Interviewer: The target is a DUF3841 domain-containing protein from Gimesia: MQLWTIQTEGWLEDLQAKQVKYASYARVWHYFKPHYRWMARQMAERIGTDPTRCPTFAWFKYFGTKPRPDLRESGHFPRGTPGVRVELQVDPQQVLLSQFEMWHAVLNQTWLAENETQAKEFEALSEAGKLTRPIMEASWNRIFDLKAGDGRSWGKRSERAIQACLERVSIDQVRNVDHFIAR

The starting design is a 70-residue minibinder: MISEEELKKLKKVAKHISKFHKENGGQAGFFKILKKYLEKIIEKQEKGKKFTLFEKIIIKTAKKIEEENF

Predicted structure:
């Protein structure tokens, strides 16, 4: 399975020195940490990873018709930051794919609806005081269904991004490195 | 639709997302995409267009960033 990740040069240096790189919860915005832990549990349940490890994120499919991050785009890092686009070849059994757009419902600790009808149902549950954490978490499983969600609510399926979660990156998975200066 | 106050917050976050990314770390592609969608949301608001479910979630994220960092 071919993946791409945008990282700092320091990340690459550490991978080269240690041969294996794990992500760190210390680099995750505190608002997102509980839901990175939720993803780690999903990975453990679905692909057999260690649930204590912070997920590493990569792109399986980038936005629109782009297969990988475009280095000419601004905003990868603050302007002038030295970065890398790393191409990975990974065993599909070690990867958990999810819809990037839908992942934001998980990150914001809110219900995930596939369409406006479901959204209204969740809103009604919330107004009635019946929107429990288990109901909300059950809705998050939709992120792993790459066909879920209508175009009106989530954009055209062919244009949505698909993110990949890995337990770690091994140097042996690296196929290409493109260096860039963030624009 | 969002209020004028909320629109000002979204513009502020979009303008300073690189500073937030530098200070808080995280997945590089994530904050780039957040900025892209904030700019689209600002344009849609100015044109009086409706937001998708995804765009409504992005607005929540931006308001949280603004609350904590500005």
């Amino acid at each position: 399975m071919q993946l791409w990740t945008i990282q700092t040069e320091g990340w690459l240096e550490d991978l080269q020195a240690k041969q294996v790189k794990y992500a760190s919860y210390a680099r995750v915005w505190h608002y997102f940490k509980p839901h990175y832990r939720w993803m780690a549990r999903q990975m453990a349940e679905r692909i057999g990873t260690d649930p204590t490890r912070c997920p590493t994120f990569a792109w399986f499919k980038y936005f629109g018709t782009k297969p990988r991050p475009d280095l000419r785009e601004s905003g990868h890092f603050p302007r002038g930051t030295p970065g890398v686009r790393v191409e990975l070849q990974v065993d599909p059994q070690q990867v958990l794919l999810s819809q990037f757009e839908m992942w934001h419902a998980v990150l914001n600790q809110t219900w995930l609806a596939e369409n406006e009808t479901q959204a209204k149902e969740f809103e009604a549950l919330s107004e009635a005081g019946k929107l429990t954490r288990p109901i909300m978490e059950a809705s998050w499983n939709r992120i792993f269904d790459l066909k879920a969600g209508d175009g009106r609510s989530w954009g055209k399926r062919s244009e949505r991004a698909i993110q990949a979660c890995l337990e770690r990156v091994s140097i042996d998975q690296v196929r290409n490195v493109d260096h860039f200066i963030a624009r | 639709m969002i209020s004028e106050e909320e629109l000002k917050k979204l513009k502020k976050v979009a303008k300073h997302i690189s500073k937030f990314h530098k200070e808080n770390g995280g997945q590089a592609g994530f904050f780039k995409i957040l900025k892209k969608y904030l700019e689209k949301i600002i344009e849609k608001q100015e044109k009086g267009k409706k937001f998708t479910l995804f765009e409504k979630i992005i607005i929540k994220t931006a308001k949280k960033i603004e609350e904590e960092n500005f």

How does it sit?

Designer: Binder helix 1 touches target Trp29, Phe77 and Pro78, and the following loop reaches Ile6 and Phe57. Helix 2 lies against target Phe63, Phe100 and residues 73 to 76, while helix 3 runs from Trp154 past His104 to Trp29. All structures and binding effects here are computed estimates, untested by experiment.

Interviewer: What do L53A and I58M do in helix 3?

Designer: They are predicted to destabilize the complex. Binder Leu53 packs against target Ala113, Ala119, Ser153 and Trp154, whereas alanine keeps no steady contact. Met58 still meets target His104, so the shortened side chain at 53 is the likelier cause.

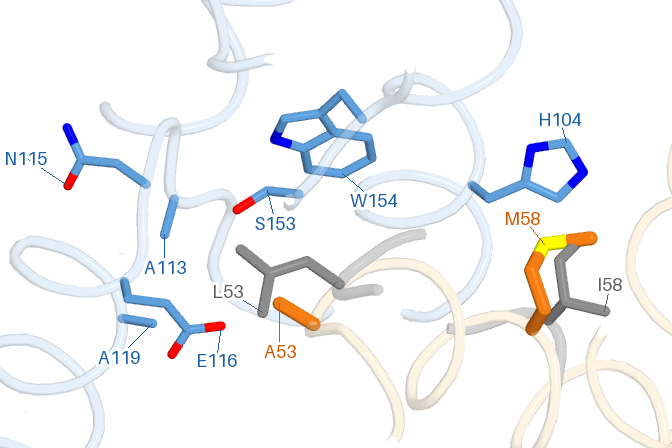
L53A and I58M near target His104, Ser153 and Trp154, with old side chains gray, new ones orange and target residues blue. In every panel, a dashed line is a polar contact in that particular model; some don't hold up in repeat predictions, and the text doesn't count them.

Interviewer: And I58T, K60H and I65Y, in the same helix?

Designer: This candidate is also expected to destabilize the complex. The binder's smaller, polar Thr58 lets go of target His104. Its His60 gains packing on target Asn108 and Tyr65 stays on Trp29, but binder Phe20 and Lys64 lose that tryptophan.

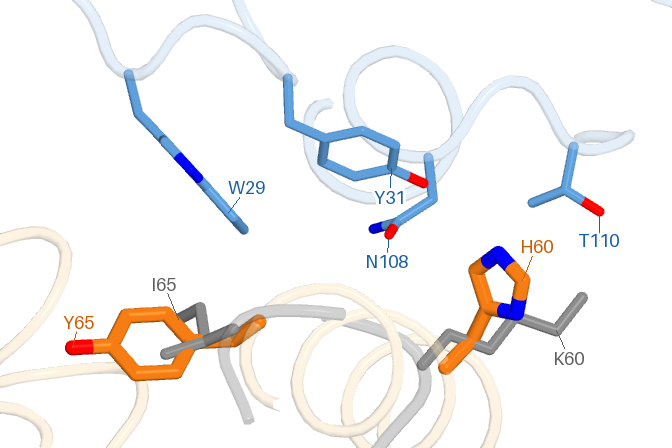
K60H and I65Y with target Trp29, Tyr31, Asn108 and Thr110.

Interviewer: What about A28V in the first loop, with Y37F in helix 2?

Designer: The pair is predicted to stabilize the complex and becomes the baseline. Binder Val28 stays on target Ile6, though it loses Phe77 in this model, and Phe37 stays on target Phe63. Adding carbon and removing a hydroxyl may suit these nonpolar neighbors. Binder Glu23 also gains a salt bridge to target Arg27.

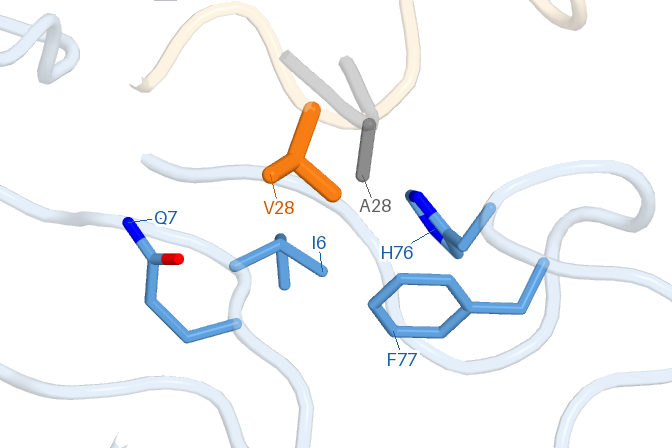
A28V with target Ile6, Gln7, His76 and Phe77.

Interviewer: Take H21A, K32Q and I57L, one in each helix.

Designer: Predicted stability is essentially unchanged, so the baseline stays. The pose shifts, and binder Ala21 gives up the histidine's packing on target Phe77 and Pro78. Binder Gln32 loses the lysine's salt bridge to target Glu73 but reaches Ile6, while Leu57 remains against target His104, Ala105 and Trp154. Gains and losses may cancel.

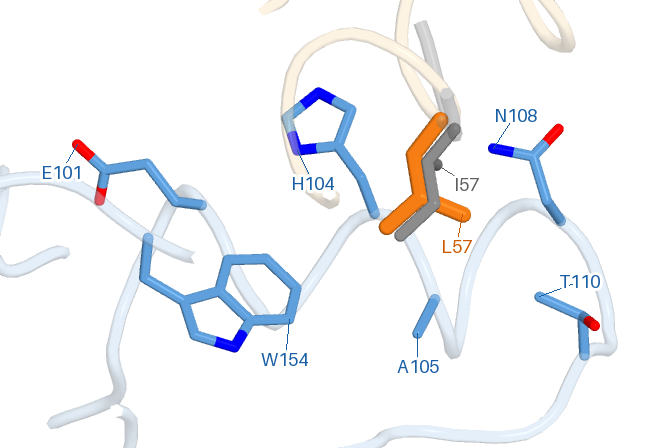
I57L with target His104, Ala105, Asn108 and Trp154.

Interviewer: How about S18G in helix 1, with L53K and K64R in helix 3?

Designer: They are predicted to destabilize the complex severely. Binder Lys53 abandons the leucine's patch and backbone hydrogen bond to target Ser153, turning to Trp111 and Glu123. Its salt bridge to that glutamate apparently cannot compensate. Binder Arg64 keeps target Tyr31 but loses Trp29, and Gly18 may loosen its helix.

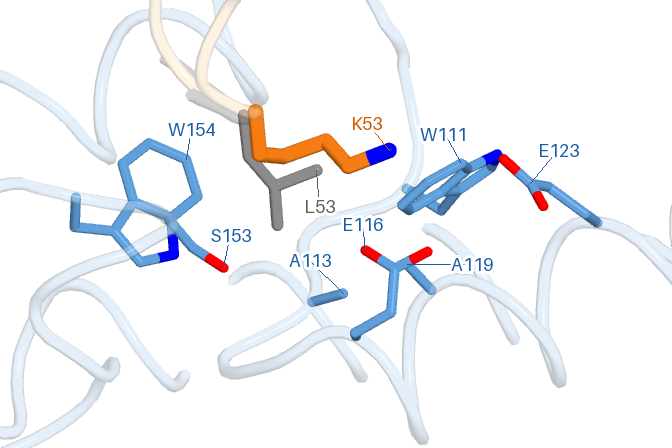
L53K with target Trp111, Glu123, Ser153 and Trp154.

Interviewer: And K32Q in helix 2, with T61L and K64R in helix 3?

Designer: Together they are predicted to stabilize the complex, and all three enter the baseline. Binder Gln32 trades the salt bridge to target Glu73 for packing along Gly75 to Pro78. At binder 61, a hydrogen bond to target Asn108 gives way to leucine packing on Asn108 and Phe32, a plausible nonpolar fit. Binder Arg64 adds a hydrogen bond to target Tyr31. No mutation can be credited alone.

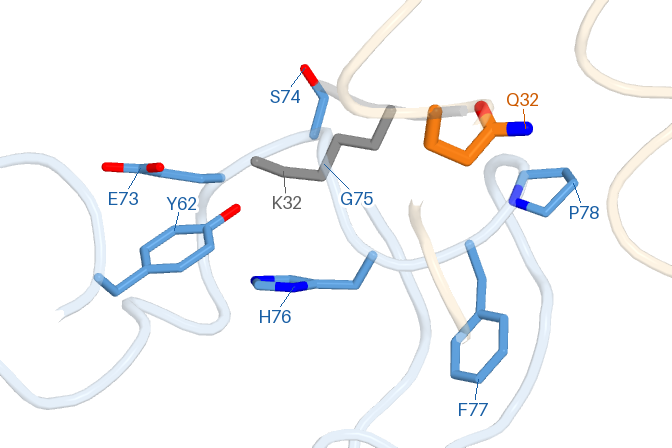
K32Q with target Glu73, Gly75, His76, Phe77 and Pro78.

Interviewer: What happens with R64E and E68D, late in helix 3?

Designer: The prediction is a destabilized complex. Binder Glu64 still packs on target Tyr31 but lacks the arginine's hydrogen bond. Binder Asp68 gains hydrogen bonds to target Trp29 and His30, evidently not enough. Gathering acidic side chains at this helix end may also be costly.

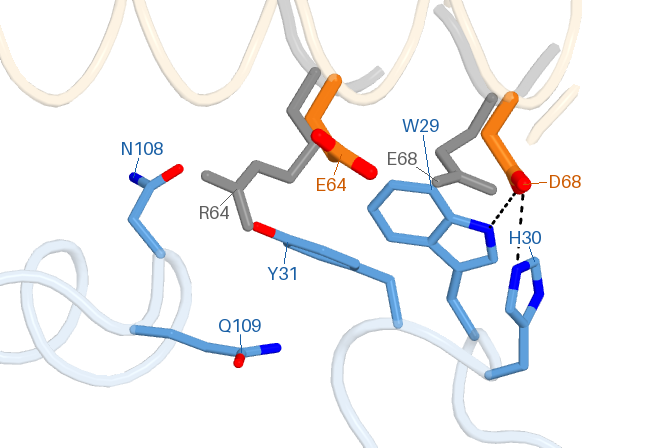
R64E and E68D with target Trp29, His30 and Tyr31.

Interviewer: Suppose the candidate carries Q32E and L61A.

Designer: That is expected to destabilize the complex. Binder Ala61 no longer reaches target Phe32 and only grazes Asn108, probably leaving a gap. Binder Glu32 loses target His76 and brings a negative charge to a loop that already holds Glu73.

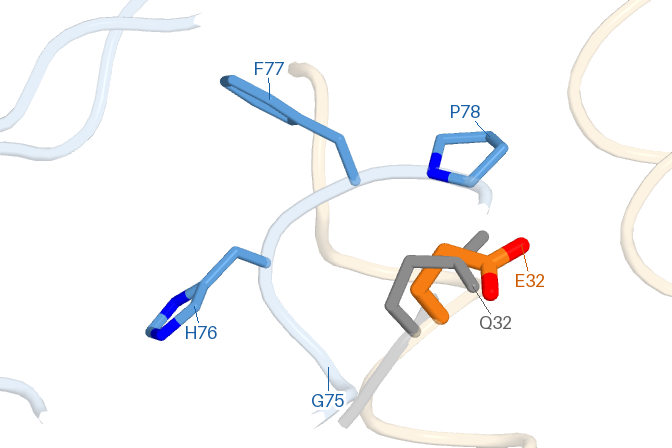
Q32E with target Gly75, His76, Phe77 and Pro78.

Interviewer: What of F31Y in helix 2 and I57H in helix 3?

Designer: A large destabilization of the complex is predicted. The pose shifts, with binder Tyr31 meeting target Gly75 where phenylalanine meets Trp29 and Phe32. Binder His57 keeps target Ala105 and Trp154 but loses His104. Both mutations add polarity at nonpolar contacts, which may disturb the fit.

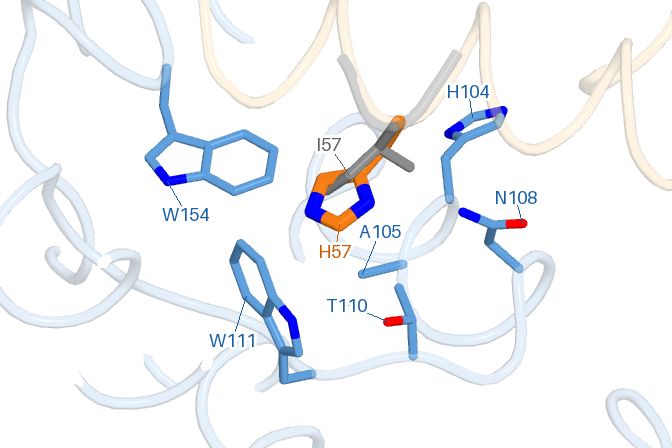
I57H with target His104, Ala105 and Trp154.

Interviewer: And K36S and F37K in helix 2, with L61Y?

Designer: These too are predicted to destabilize the complex sharply. Binder Ser36 forfeits the lysine's salt bridge to target Glu73. Binder Lys37 loses target Phe100 and sets a charged residue against Phe63, probably a poor substitute for a ring. Binder Tyr61 keeps the leucine's partners and adds target Trp29, without rescuing the candidate.

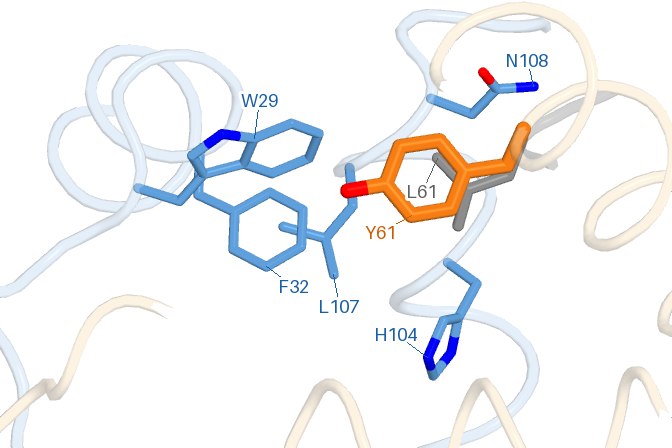
L61Y with target Trp29, Phe32 and Asn108.

Interviewer: Consider E23K in helix 1 and F54L in helix 3.

Designer: The complex is predicted to be destabilized. Binder Leu54 retains target Glu101, Trp154 and the backbone bond to Ser153, but misses His104, which the larger phenyl ring reaches. Binder Lys23 gains packing and a backbone hydrogen bond with target Trp29, while Gln32 slips off target Phe77 and Pro78.

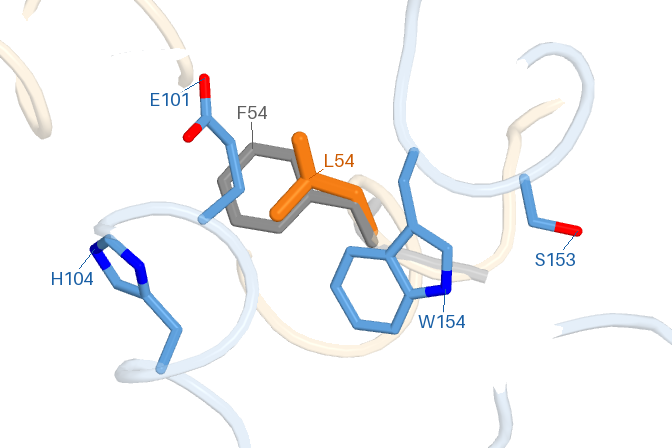
F54L with target Glu101, His104, Ser153 and Trp154.

Interviewer: What about G25D in the first loop, with L53I?

Designer: The models predict that they stabilize the complex, so both are carried forward. Binder Asp25 keeps the glycine's backbone bond to target Arg27 and adds packing and a salt bridge, a natural charge match. Binder Ile53 loses target Ala113, Ala119 and its backbone bond to Ser153, but stays against Asn115, Glu116 and Ser153 and gains Trp154. Either mutation could be responsible.

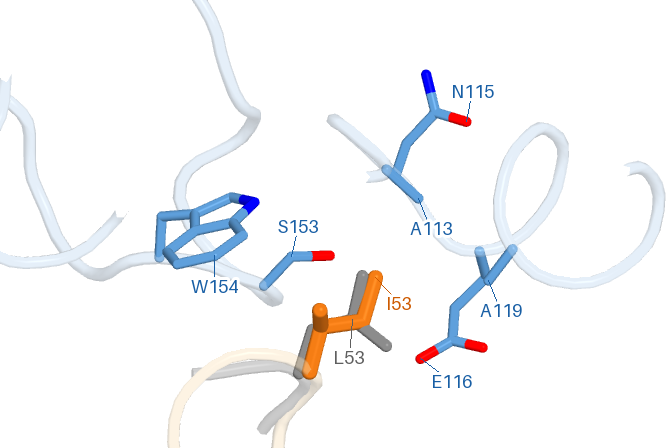
L53I with target Asn115, Glu116, Ser153 and Trp154.

Interviewer: How do N24Y in that loop and I33M in helix 2 fare?

Designer: They are expected to destabilize the complex substantially. Binder Tyr24 packs on target Arg27, Val28 and Trp29, which asparagine only brushes, but Met33 loses the isoleucine's contact with target Trp59. Binder Gln27 also loses its hydrogen bonds to target Trp103 and Gln163, suggesting that the loop is displaced.

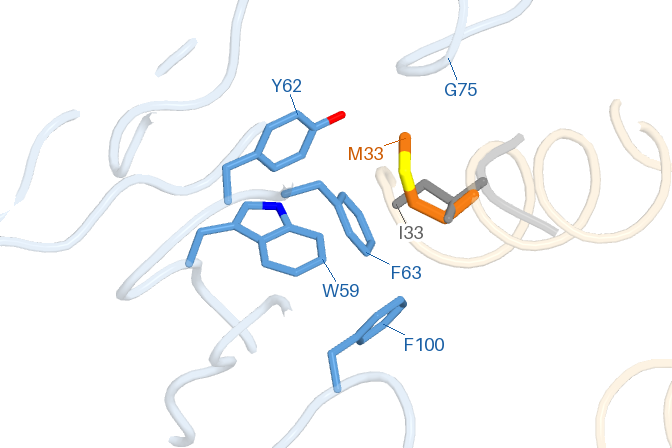
I33M with target Trp59, Tyr62, Phe63 and Phe100.

Interviewer: And T52S, just before helix 3, with I57L?

Designer: Destabilization of the complex is the prediction. Binder Ser52 still touches target Ser153, and Leu57 keeps the isoleucine's partners while adding target Asn108, so local contacts don't explain it. Farther away, binder Asp25 loses its packing and backbone bond with target Arg27.

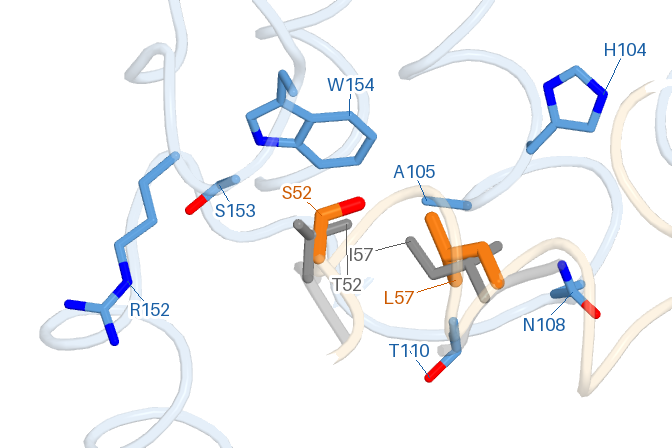
I57L and T52S with target His104, Asn108, Ser153 and Trp154.

Interviewer: What if the first loop takes N24F and Q27N?

Designer: That is predicted to destabilize the complex. Binder Asn27 stays on target Phe57 but lacks the glutamine's hydrogen bonds to Tyr36, Trp103 and Gln163, plausibly because it is shorter. Binder Phe24 adds packing on target Val28 and Trp29, with no net benefit.

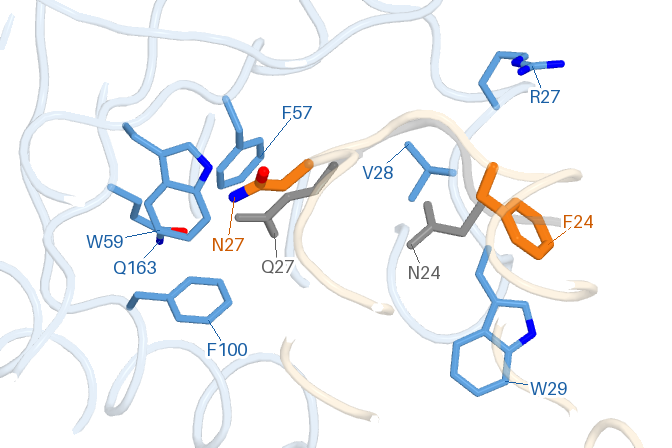
Q27N and N24F with target Val28, Trp29, Phe57 and Gln163.

Interviewer: And I33M with L34E, both in helix 2?

Designer: This pairing is expected to destabilize the complex. Binder Met33 again misses target Trp59, hinting that branched isoleucine fits this aromatic pocket better. Binder Glu34 hydrogen-bonds to target His104, where leucine has no steady contact, but Gln27 loses target Phe57 and Trp103.

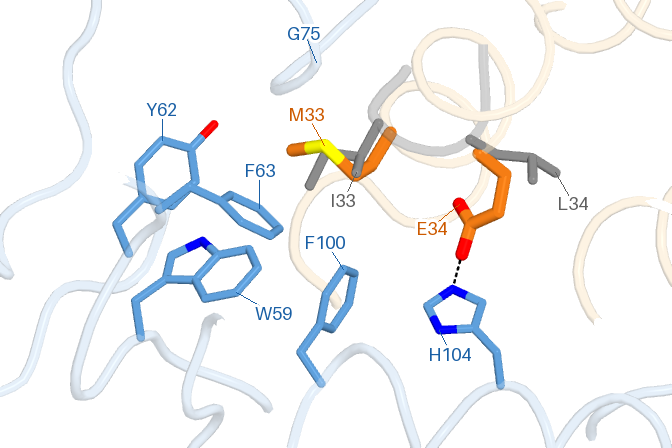
I33M and L34E with target Trp59, Phe63, Phe100 and His104.

Interviewer: What about N24Y with F54L?

Designer: They are predicted to destabilize the complex greatly. Binder Leu54 again loses target His104. Binder Tyr24 packs on target Arg27 to Trp29, while neighboring Asp25 loses its salt bridge to Arg27. Every candidate with a ring at binder 24 falls behind, perhaps through loop crowding, though each carries another mutation.

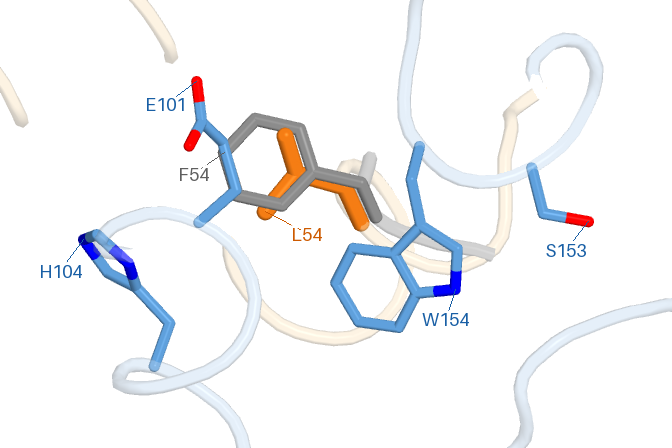
F54L with target Glu101, His104, Ser153 and Trp154.

Interviewer: Which design comes out best?

Designer: The one carrying G25D, A28V, K32Q, Y37F, L53I, T61L and K64R, which are predicted to stabilize the complex greatly relative to the start, with a confidently modeled interface: MISEEELKKLKKVAKHISKFHKENDGQVGFFQILKKFLEKIIEKQEKGKKFTIFEKIIIKLAKRIEEENF

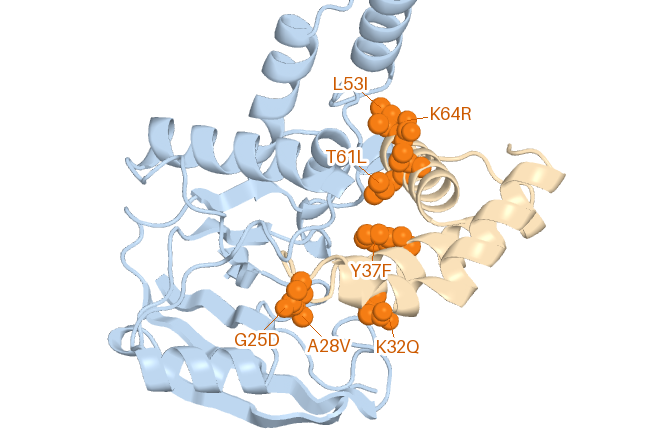
The whole final complex, with the target pale blue, the binder pale orange and side chains that differ from the start as orange spheres.

Interviewer: So what does this target want from a binder?

Designer: The predictions favor a nonpolar core. Binder Phe30, Phe31, Ile33 and Phe37 cover an aromatic surface that includes target Phe32, Trp59, Phe63 and Phe100, with binder Val28 on target Ile6 and Phe77. In helix 3, they favor isoleucine at 53, phenylalanine at 54 and aliphatic residues at 57 and 58, spanning target Trp154 to His104, then leucine at 61 against target Phe32.

Around that core, they favor matched polar partners: binder Asp25 with target Arg27, Lys36 with target Glu73, Arg64 with target Tyr31, and Gln27 reaching target Trp103 and Gln163. Neutral glutamine at binder 32 appears to suit the target loop around His76.

They disfavor shrinking binder 27, 53, 54 or 61, lysine at 37 or 53, added polarity at 31, 57 or 58, methionine at 33 and rings at 24. Since every candidate combines mutations, each single-position preference remains an inference.